Engineer: The surface this binder covers runs from a largely hydrophobic helix face to an exposed strand and its adjoining loops. It belongs to the ATP-PPase domain of the glutamine-hydrolyzing GMP synthase from Petrotoga mobilis.

The target sequence is: WTLMDFVENKIKEIKDTIGDKKAIIALSGGVDSSVAAVLTHRAIGNNLKAIFVNHGFLRMNEVEEVESTFRDYMGLNLTTVDAQERFLSKLKGVTDPEQKRKIIGEEFIRVFEQEAKKEEGCEYLIQGTIYSDVIESAKSGKKTFKIKSHHNVGGLPEDIDLKIVEPLKELFKDEVRSVGEILGLPREILYR

The starting 64-residue minibinder is: MFSFSIFRYDKGLLIFIDGDVFFRRNGKIYYLVSFSDIDDETSIFIFKDEDGNKIKQPVFFERR

This is the structural model for those sequences.
């Protein structure tokens, strides 16, 4: 039993779950979202829409690197959203680092929601969440736990009505990188 | 590094972005101010919007 077998079985599982429906992912240029996007692309092809948000704080040439790697080389259905002016206008006059992070996070959520709504017939959100995500554990103080979605009986406001798929949640970080190598992702992405 | 995770809750969406925590409800975005553990499986997260309005959201965990 190998990571190659895991990859093949996961591709089949993703295809069985999503079928011919559409899915969306926020492509960050980080290892987790990159591996999740490429793995899902292997399963459902162009039915996956990858959204890459240019908020204006990217590394030099990062937009070109993401587009050449994921669109041109890996063949993903990628949309780069030029949101630089939106983020700049929201951050004008803001000097407090804590306040900047709040504004950036809020604006990212709004941009992603707007882009997701443009995708008619999209039913799934792909995310690269893994159990070893220290951020989730450190925030809650529950290092051996994962956060779970929770729905009680009753209606929810319909802000985003997508089913969530987490193809990498069983993997540790080193395993995610190994899967990325199997999928042909460049080492520059995997070991940033 | 960038991470983006969403968890559906009865009152809205719990959203993680690079270690920052947000709650999306009824067209508004709230940000995490504090939290306290009730037990091993439940914490109360306190969120605040730009106008200072607060919400309390129980967040649920499972052991892995």
């Amino acid at each position: 039993w190998t990571l190659m077998d895991f990859v093949e079985n996961k591709i089949k599982e993703i295809k069985d779950t999503i079928g011919d429906k559409k899915a969306i992912i926020a492509l960050s240029g980080g290892v987790d979202s990159s591996v999740a996007a490429v793995l899902t692309h292997r399963a459902i092809g162009n039915n996956l829409k990858a959204i890459f948000v240019n908020h204006g704080f990217l590394r030099m040439n990062e937009v070109e690197e993401v587009e050449s790697t994921f669109r041109d080389y890996m063949g993903l259905n990628l949309t780069t959203v030029d949101a630089q002016e939106r983020f700049l206008s929201k951050l004008k006059g803001v000097t407090d680092p804590e306040q900047k992070r709040k504004i950036i996070g809020e604006e990212f959520i709004r941009v992603f929601e707007q882009e997701a709504k443009k995708e008619e017939g999209c039913e799934y959100l792909i995310q690269g969440t893994i159990y070893s995500d220290v951020i989730e554990s450190a925030k809650s103080g529950k290092k051996t736990f994962k956060i779970k979605s929770h729905h009680n009986v009753g209606g929810l406001p319909e802000d985003i009505d997508l089913k969530i798929v987490e193809p990498l949640k069983e993997l540790f970080k080193d395993e995610v990188r190994s899967v990325g190598e199997i999928l042909g992702l460049p080492r520059e992405i995997l070991y940033r | 590094m960038f991470s983006f995770s969403i968890f559906r809750y009865d009152k809205g969406l719990l959203i993680f972005i690079d270690g920052d925590v947000f709650f999306r409800r009824n067209g508004k975005i709230y940000y995490l101010v504090s939290f306290s553990d009730i037990d091993d499986e439940t914490s109360i997260f306190i969120f605040k919007d730009e106008d200072g309005n607060k919400i309390k959201q129980p967040v649920f965990f499972e052991r892995r």

Analyst: All structures and outcomes here are model predictions, with no experimental test behind them. Binder F4, I15 and I17 cover the target helix around F108 and I109, while binder strands 1 and 6 make backbone hydrogen bonds along target K146 to H150.

Engineer: What do the substitutions F2Q and R24Y do in the first trial?

Analyst: Predicted binding is greatly improved, and this becomes the reference. On binder strand 3, R24 forms salt bridges with target E113 and D159 but lies near positive R110. Y24 hydrogen-bonds to E113 and lies against I109, D159 and I160, plausibly adding burial while relieving repulsion. Binder loop residue Q2 gives up target F108, which binder M1 takes over. Neither substitution is isolated.

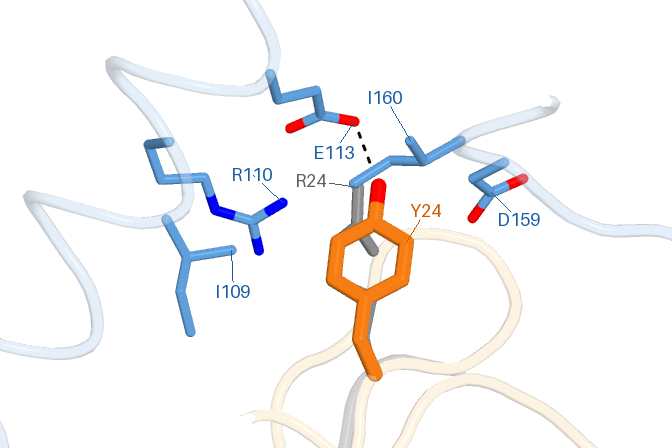
R24Y beside target I109, R110, E113 and D159, with the old side chain gray, the new one orange and target residues blue. These views use one predicted model apiece and draw its polar contacts as dashes; a bond that most other predictions lack is treated as absent in the text.

Engineer: How about I6V, R8P, R63E and R64Q?

Analyst: The modelled interaction gets slightly weaker, so the reference stays. On strand 1, V6 keeps the same contacts, but proline loses arginine's hydrogen bonds to the target backbone at I160 and L162. At the binder's tail, E63 turns repulsion from target K143 into a salt bridge, while Q64 loses target F145, L171 and F172. The losses may just outweigh the gains.

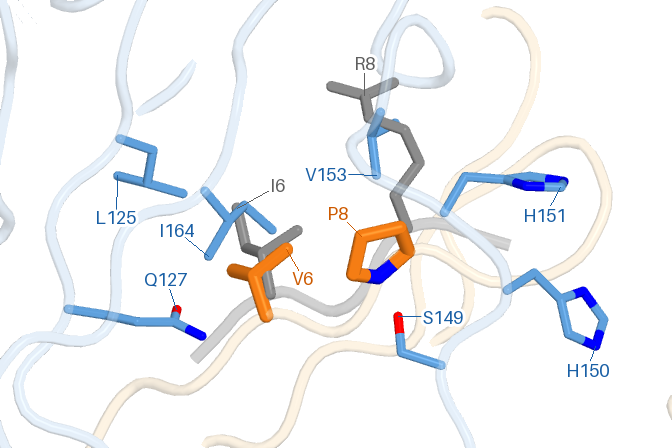
R8P and I6V with target L125, Q127, S149, V153 and I164.

Engineer: And Q2I, D20L, N26K and F60E?

Analyst: Predicted binding is reduced, and none is kept. I2 gains hydrophobic contacts, L20 trades a salt bridge with target R101 for packing, and K26 only grazes target D159. On strand 6, E60 retains the backbone pairing with target K148. These contacts don't clearly explain the decline.

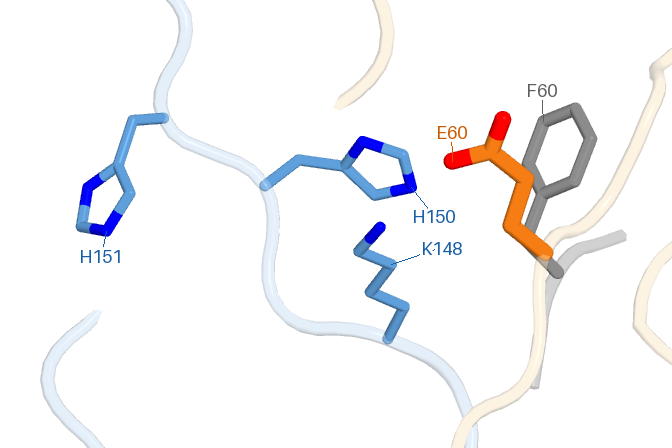
F60E near target K148, H150 and H151.

Engineer: What happens with Q2N, N26K, F61Y and R64S?

Analyst: This is expected to be a weaker binder, so the reference holds. N2 and K26 change little, and Y61 still lies against target F145 and I147. The short S64 cannot maintain arginine's packing with target F145, K146 and F172, which may contribute.

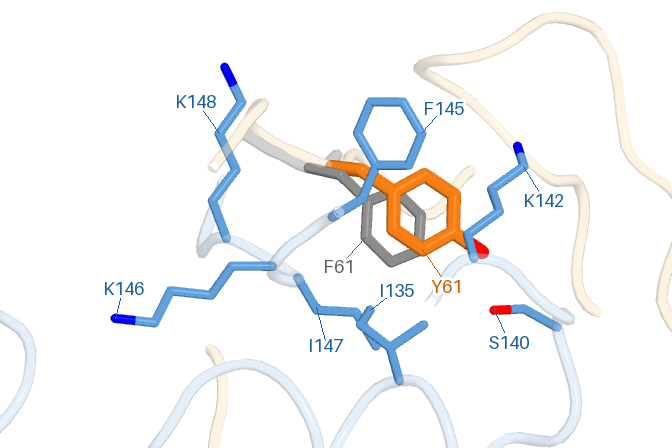
F61Y among target I135, K142, F145 and I147.

Engineer: What about I6V, L13Y, F22Y and D40E?

Analyst: Together they are predicted to boost binding, and all four enter the reference. Y13, on strand 2, hydrogen-bonds to the target backbone at I160 and L162. Y22, on strand 3, does likewise at R101 and K102 while still covering G105 and I109. Adding hydroxyls while retaining hydrophobic bulk is a plausible benefit, though not an isolated one. V6 keeps its contacts, and loop residue E40 stays on target F145 but loses a hydrogen bond to K139.

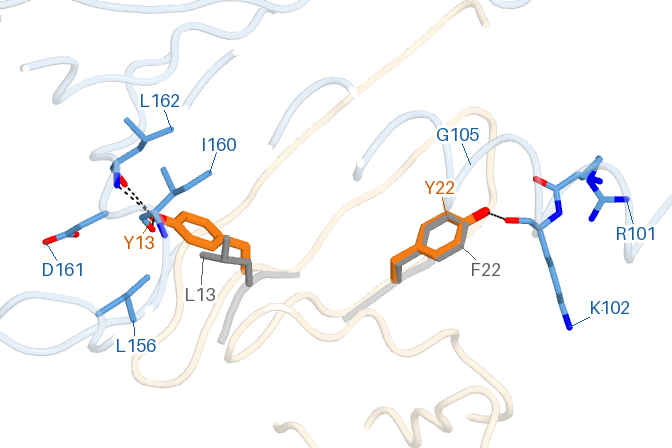
F22Y and L13Y with target R101, K102, L156, I160 and L162.

Engineer: What does D20L do alongside S36I?

Analyst: Predicted binding is essentially unchanged, and neither is carried forward. On strand 3, L20 rests against target R101 and K102, whose long side chains offer nonpolar surface, perhaps compensating for the lost R101 salt bridge. Binder position 36 makes no lasting contact either way.

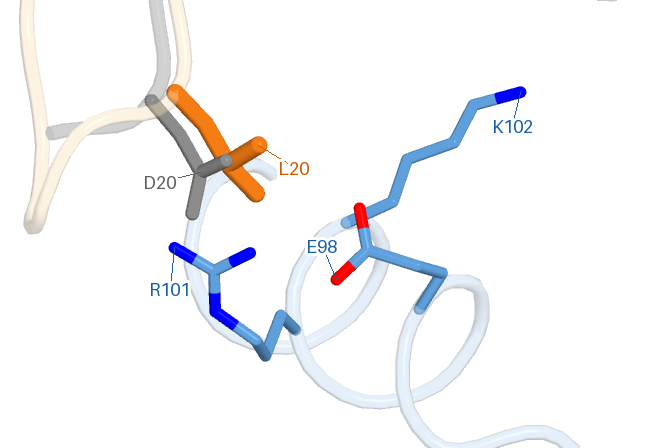
D20L beside target E98, R101 and K102.

Engineer: And D20L alongside N26K?

Analyst: The modelled interaction gets stronger, making this the reference. L20 again lies on target R101 and K102, and binder D18 gains a backbone hydrogen bond to R101. Loop residue K26 keeps its backbone bond to target D159, and its positive charge may suit that acidic neighborhood. The same pair appears in the weaker third trial, so context seems to matter.

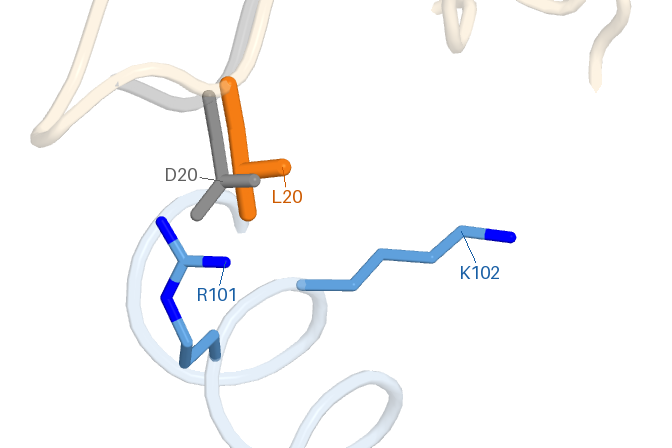
D20L with target R101 and K102.

Engineer: How do F7T, D18W, R25Y and R63I fare?

Analyst: Predicted binding is much weaker, and the set is dropped. T7 hydrogen-bonds to target S149 but loses the ring's packing against I147 and K148, and neighboring binder R8 loses contacts too. W18 adds contacts on the target helix, Y25 has no stable partner, and I63 adds target K143. A loosened strand 1 is one possible cause.

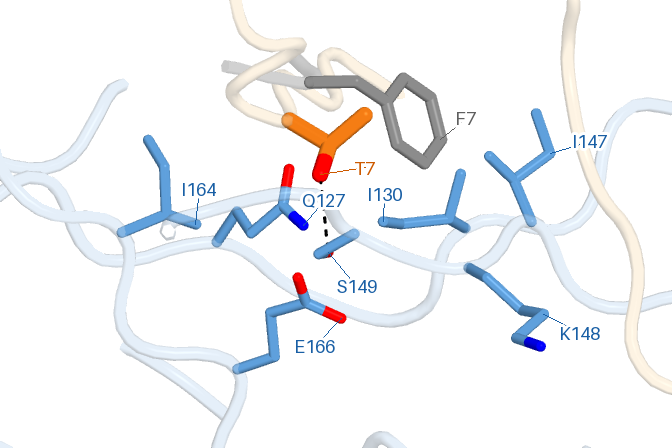
F7T among target I130, I147, K148 and S149.

Engineer: What comes of Q2I with Y24R?

Analyst: The pair is predicted to diminish binding, so the reference stands. I2 reaches target H55 and F108. R24 forms salt bridges with target E113, E158 and D159, but sits near positive K117. Together with the first trial, this suggests that a patch of mixed charges suits neutral tyrosine better than arginine.

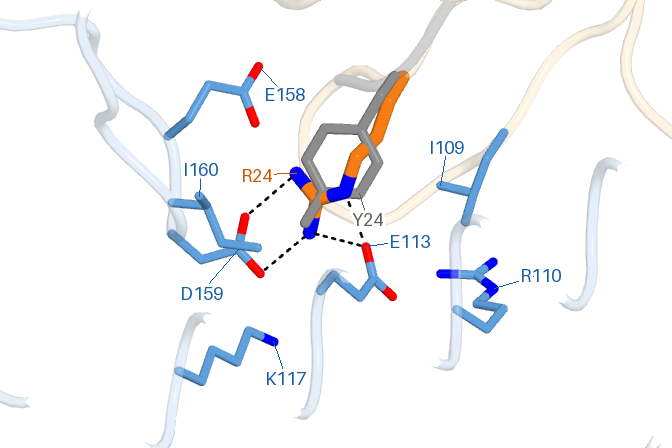
Y24R near target E113, K117, E158 and D159.

Engineer: And F4M with R63E?

Analyst: Predicted binding stays about level, and neither is adopted. On strand 1, methionine still covers target F108 and F112, though not A26, so another hydrophobic side chain appears tolerable. E63 gains a salt bridge with target K143 without an evident net benefit.

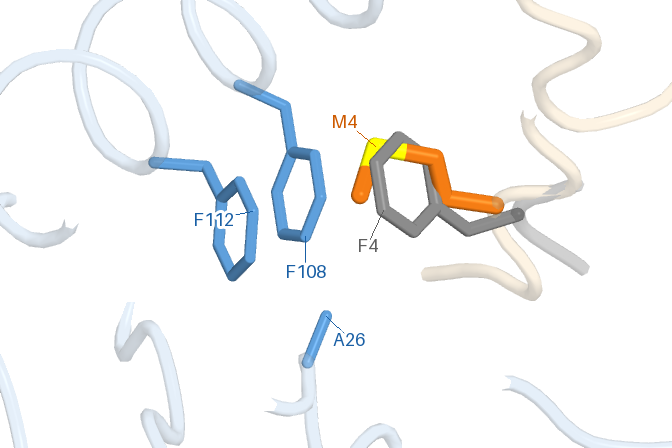
F4M against target A26, F108 and F112.

Engineer: What about M1H, F4M, L20D and Y22F?

Analyst: The modelled interaction is about as strong as before, leaving the reference in place. D20 restores the salt bridge with target R101, while F22 loses the hydrogen bond to target K102 but still covers G105 and I109. H1 leaves target F108 and hydrogen-bonds to target S28 and E62, and M4 behaves as before. Either these effects offset each other or each is small.

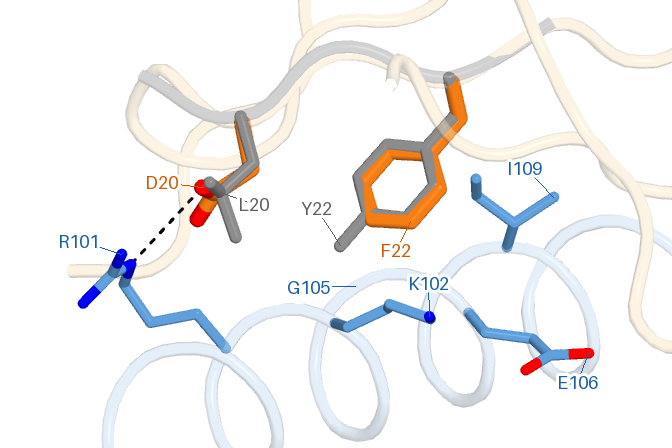
Y22F and L20D beside target R101, K102, G105 and I109.

Engineer: How do V6I, Y24S, V59F and R63D turn out?

Analyst: This is expected to be a far weaker binder and is discarded. No reliable bound arrangement emerges, so there are no new contacts to interpret. Serine presumably cannot replace tyrosine against target E113 and D159, and F59 might crowd target I147, where valine fits. I6 is a less likely cause, since earlier references contain it.

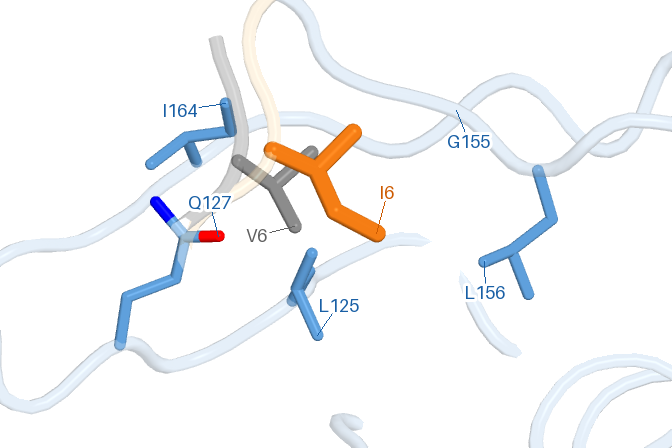
V6I with target L125, Q127 and I164.

Engineer: What do F4M, R8P, F60E and R63E give?

Analyst: Predicted binding is reduced, so nothing carries over. In the reference, R8 hydrogen-bonds to the target backbone at G154 and L162 and forms a salt bridge with D161. Proline loses these, although backbone pairing with target H150 persists. E60 also loses the ring's contact with H150. Since F4M and R63E are roughly neutral together, R8P, F60E or both probably account for the drop.

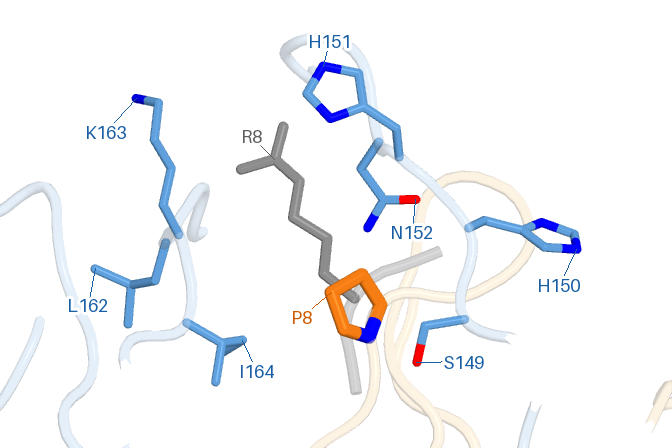
R8P near target S149, H150, H151, L162 and I164.

Engineer: And F7V, R8P, D10S and Y24R?

Analyst: The modelled interaction gets weaker, and the reference is retained. V7 loses target I130, I147 and K148, while P8 again gives up most of arginine's network. Loop residue S10 keeps a hydrogen bond to target N152 but loses backbone pairing with H150, and R24 sits near target R110 again. Any of these could contribute.

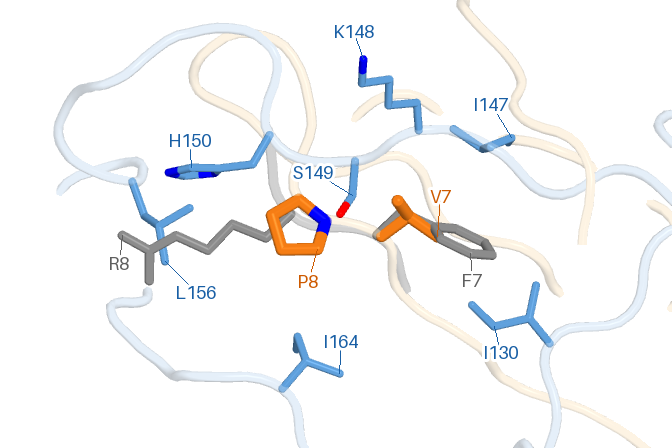
R8P and F7V among target I130, I147, S149, H150 and I164.

Engineer: What is the effect of F4R and D37T?

Analyst: Predicted binding is roughly unchanged, so neither is kept. R4 leaves target A26 and F112 but touches S28 and F108, perhaps using its aliphatic stem. On strand 4, T37 adds a hydrogen bond to the backbone of target A138, which could mask a cost at position 4.

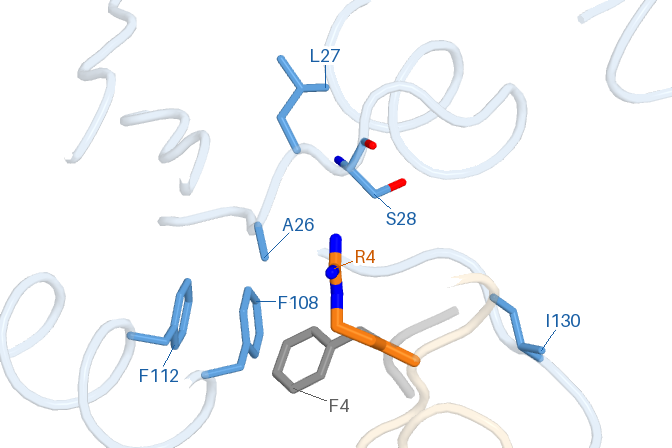
F4R beside target A26, S28, F108 and F112.

Engineer: Which design is best overall?

Analyst: The one from trial 7, whose predicted binding is far stronger than the start's, with a confidently modelled interface. It carries F2Q, I6V, L13Y, D20L, F22Y, R24Y, N26K and D40E.

Its sequence is: MQSFSVFRYDKGYLIFIDGLVYFYRKGKIYYLVSFSDIDEETSIFIFKDEDGNKIKQPVFFERR

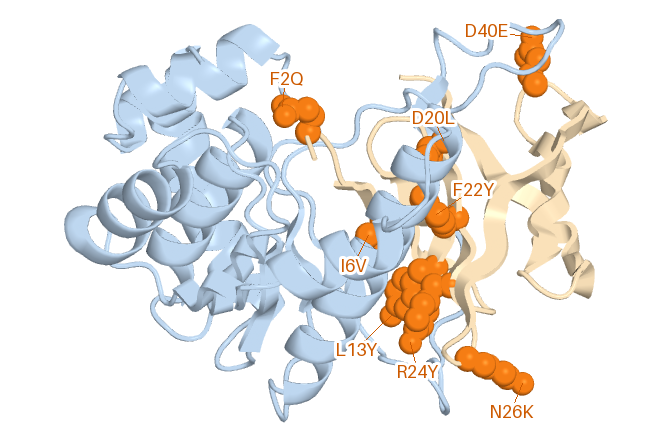
The whole final complex, with the target pale blue, the binder pale orange and side chains that differ from the start as orange spheres.

Engineer: So what does this target want from a binder?

Analyst: The predictions favor backbone pairing along target T144 to H150, supported by binder F7 against I147, R8 reaching the loop around D161, and an aromatic residue at binder position 60. They favor hydrophobic cover of target F108 and I109 from binder I15 and I17, and tyrosines that both pack and hydrogen-bond at binder positions 13 and 24. Lysine at 26 may help near target D159, while binder positions 4, 20 and 22 appear to allow alternatives.

They disfavor designs with proline at 8, small side chains at 7, glutamate at 60, or arginine or serine at 24, although each of these substitutions comes with others. Extra salt bridges or hydrophobic contacts do not reliably improve predicted binding.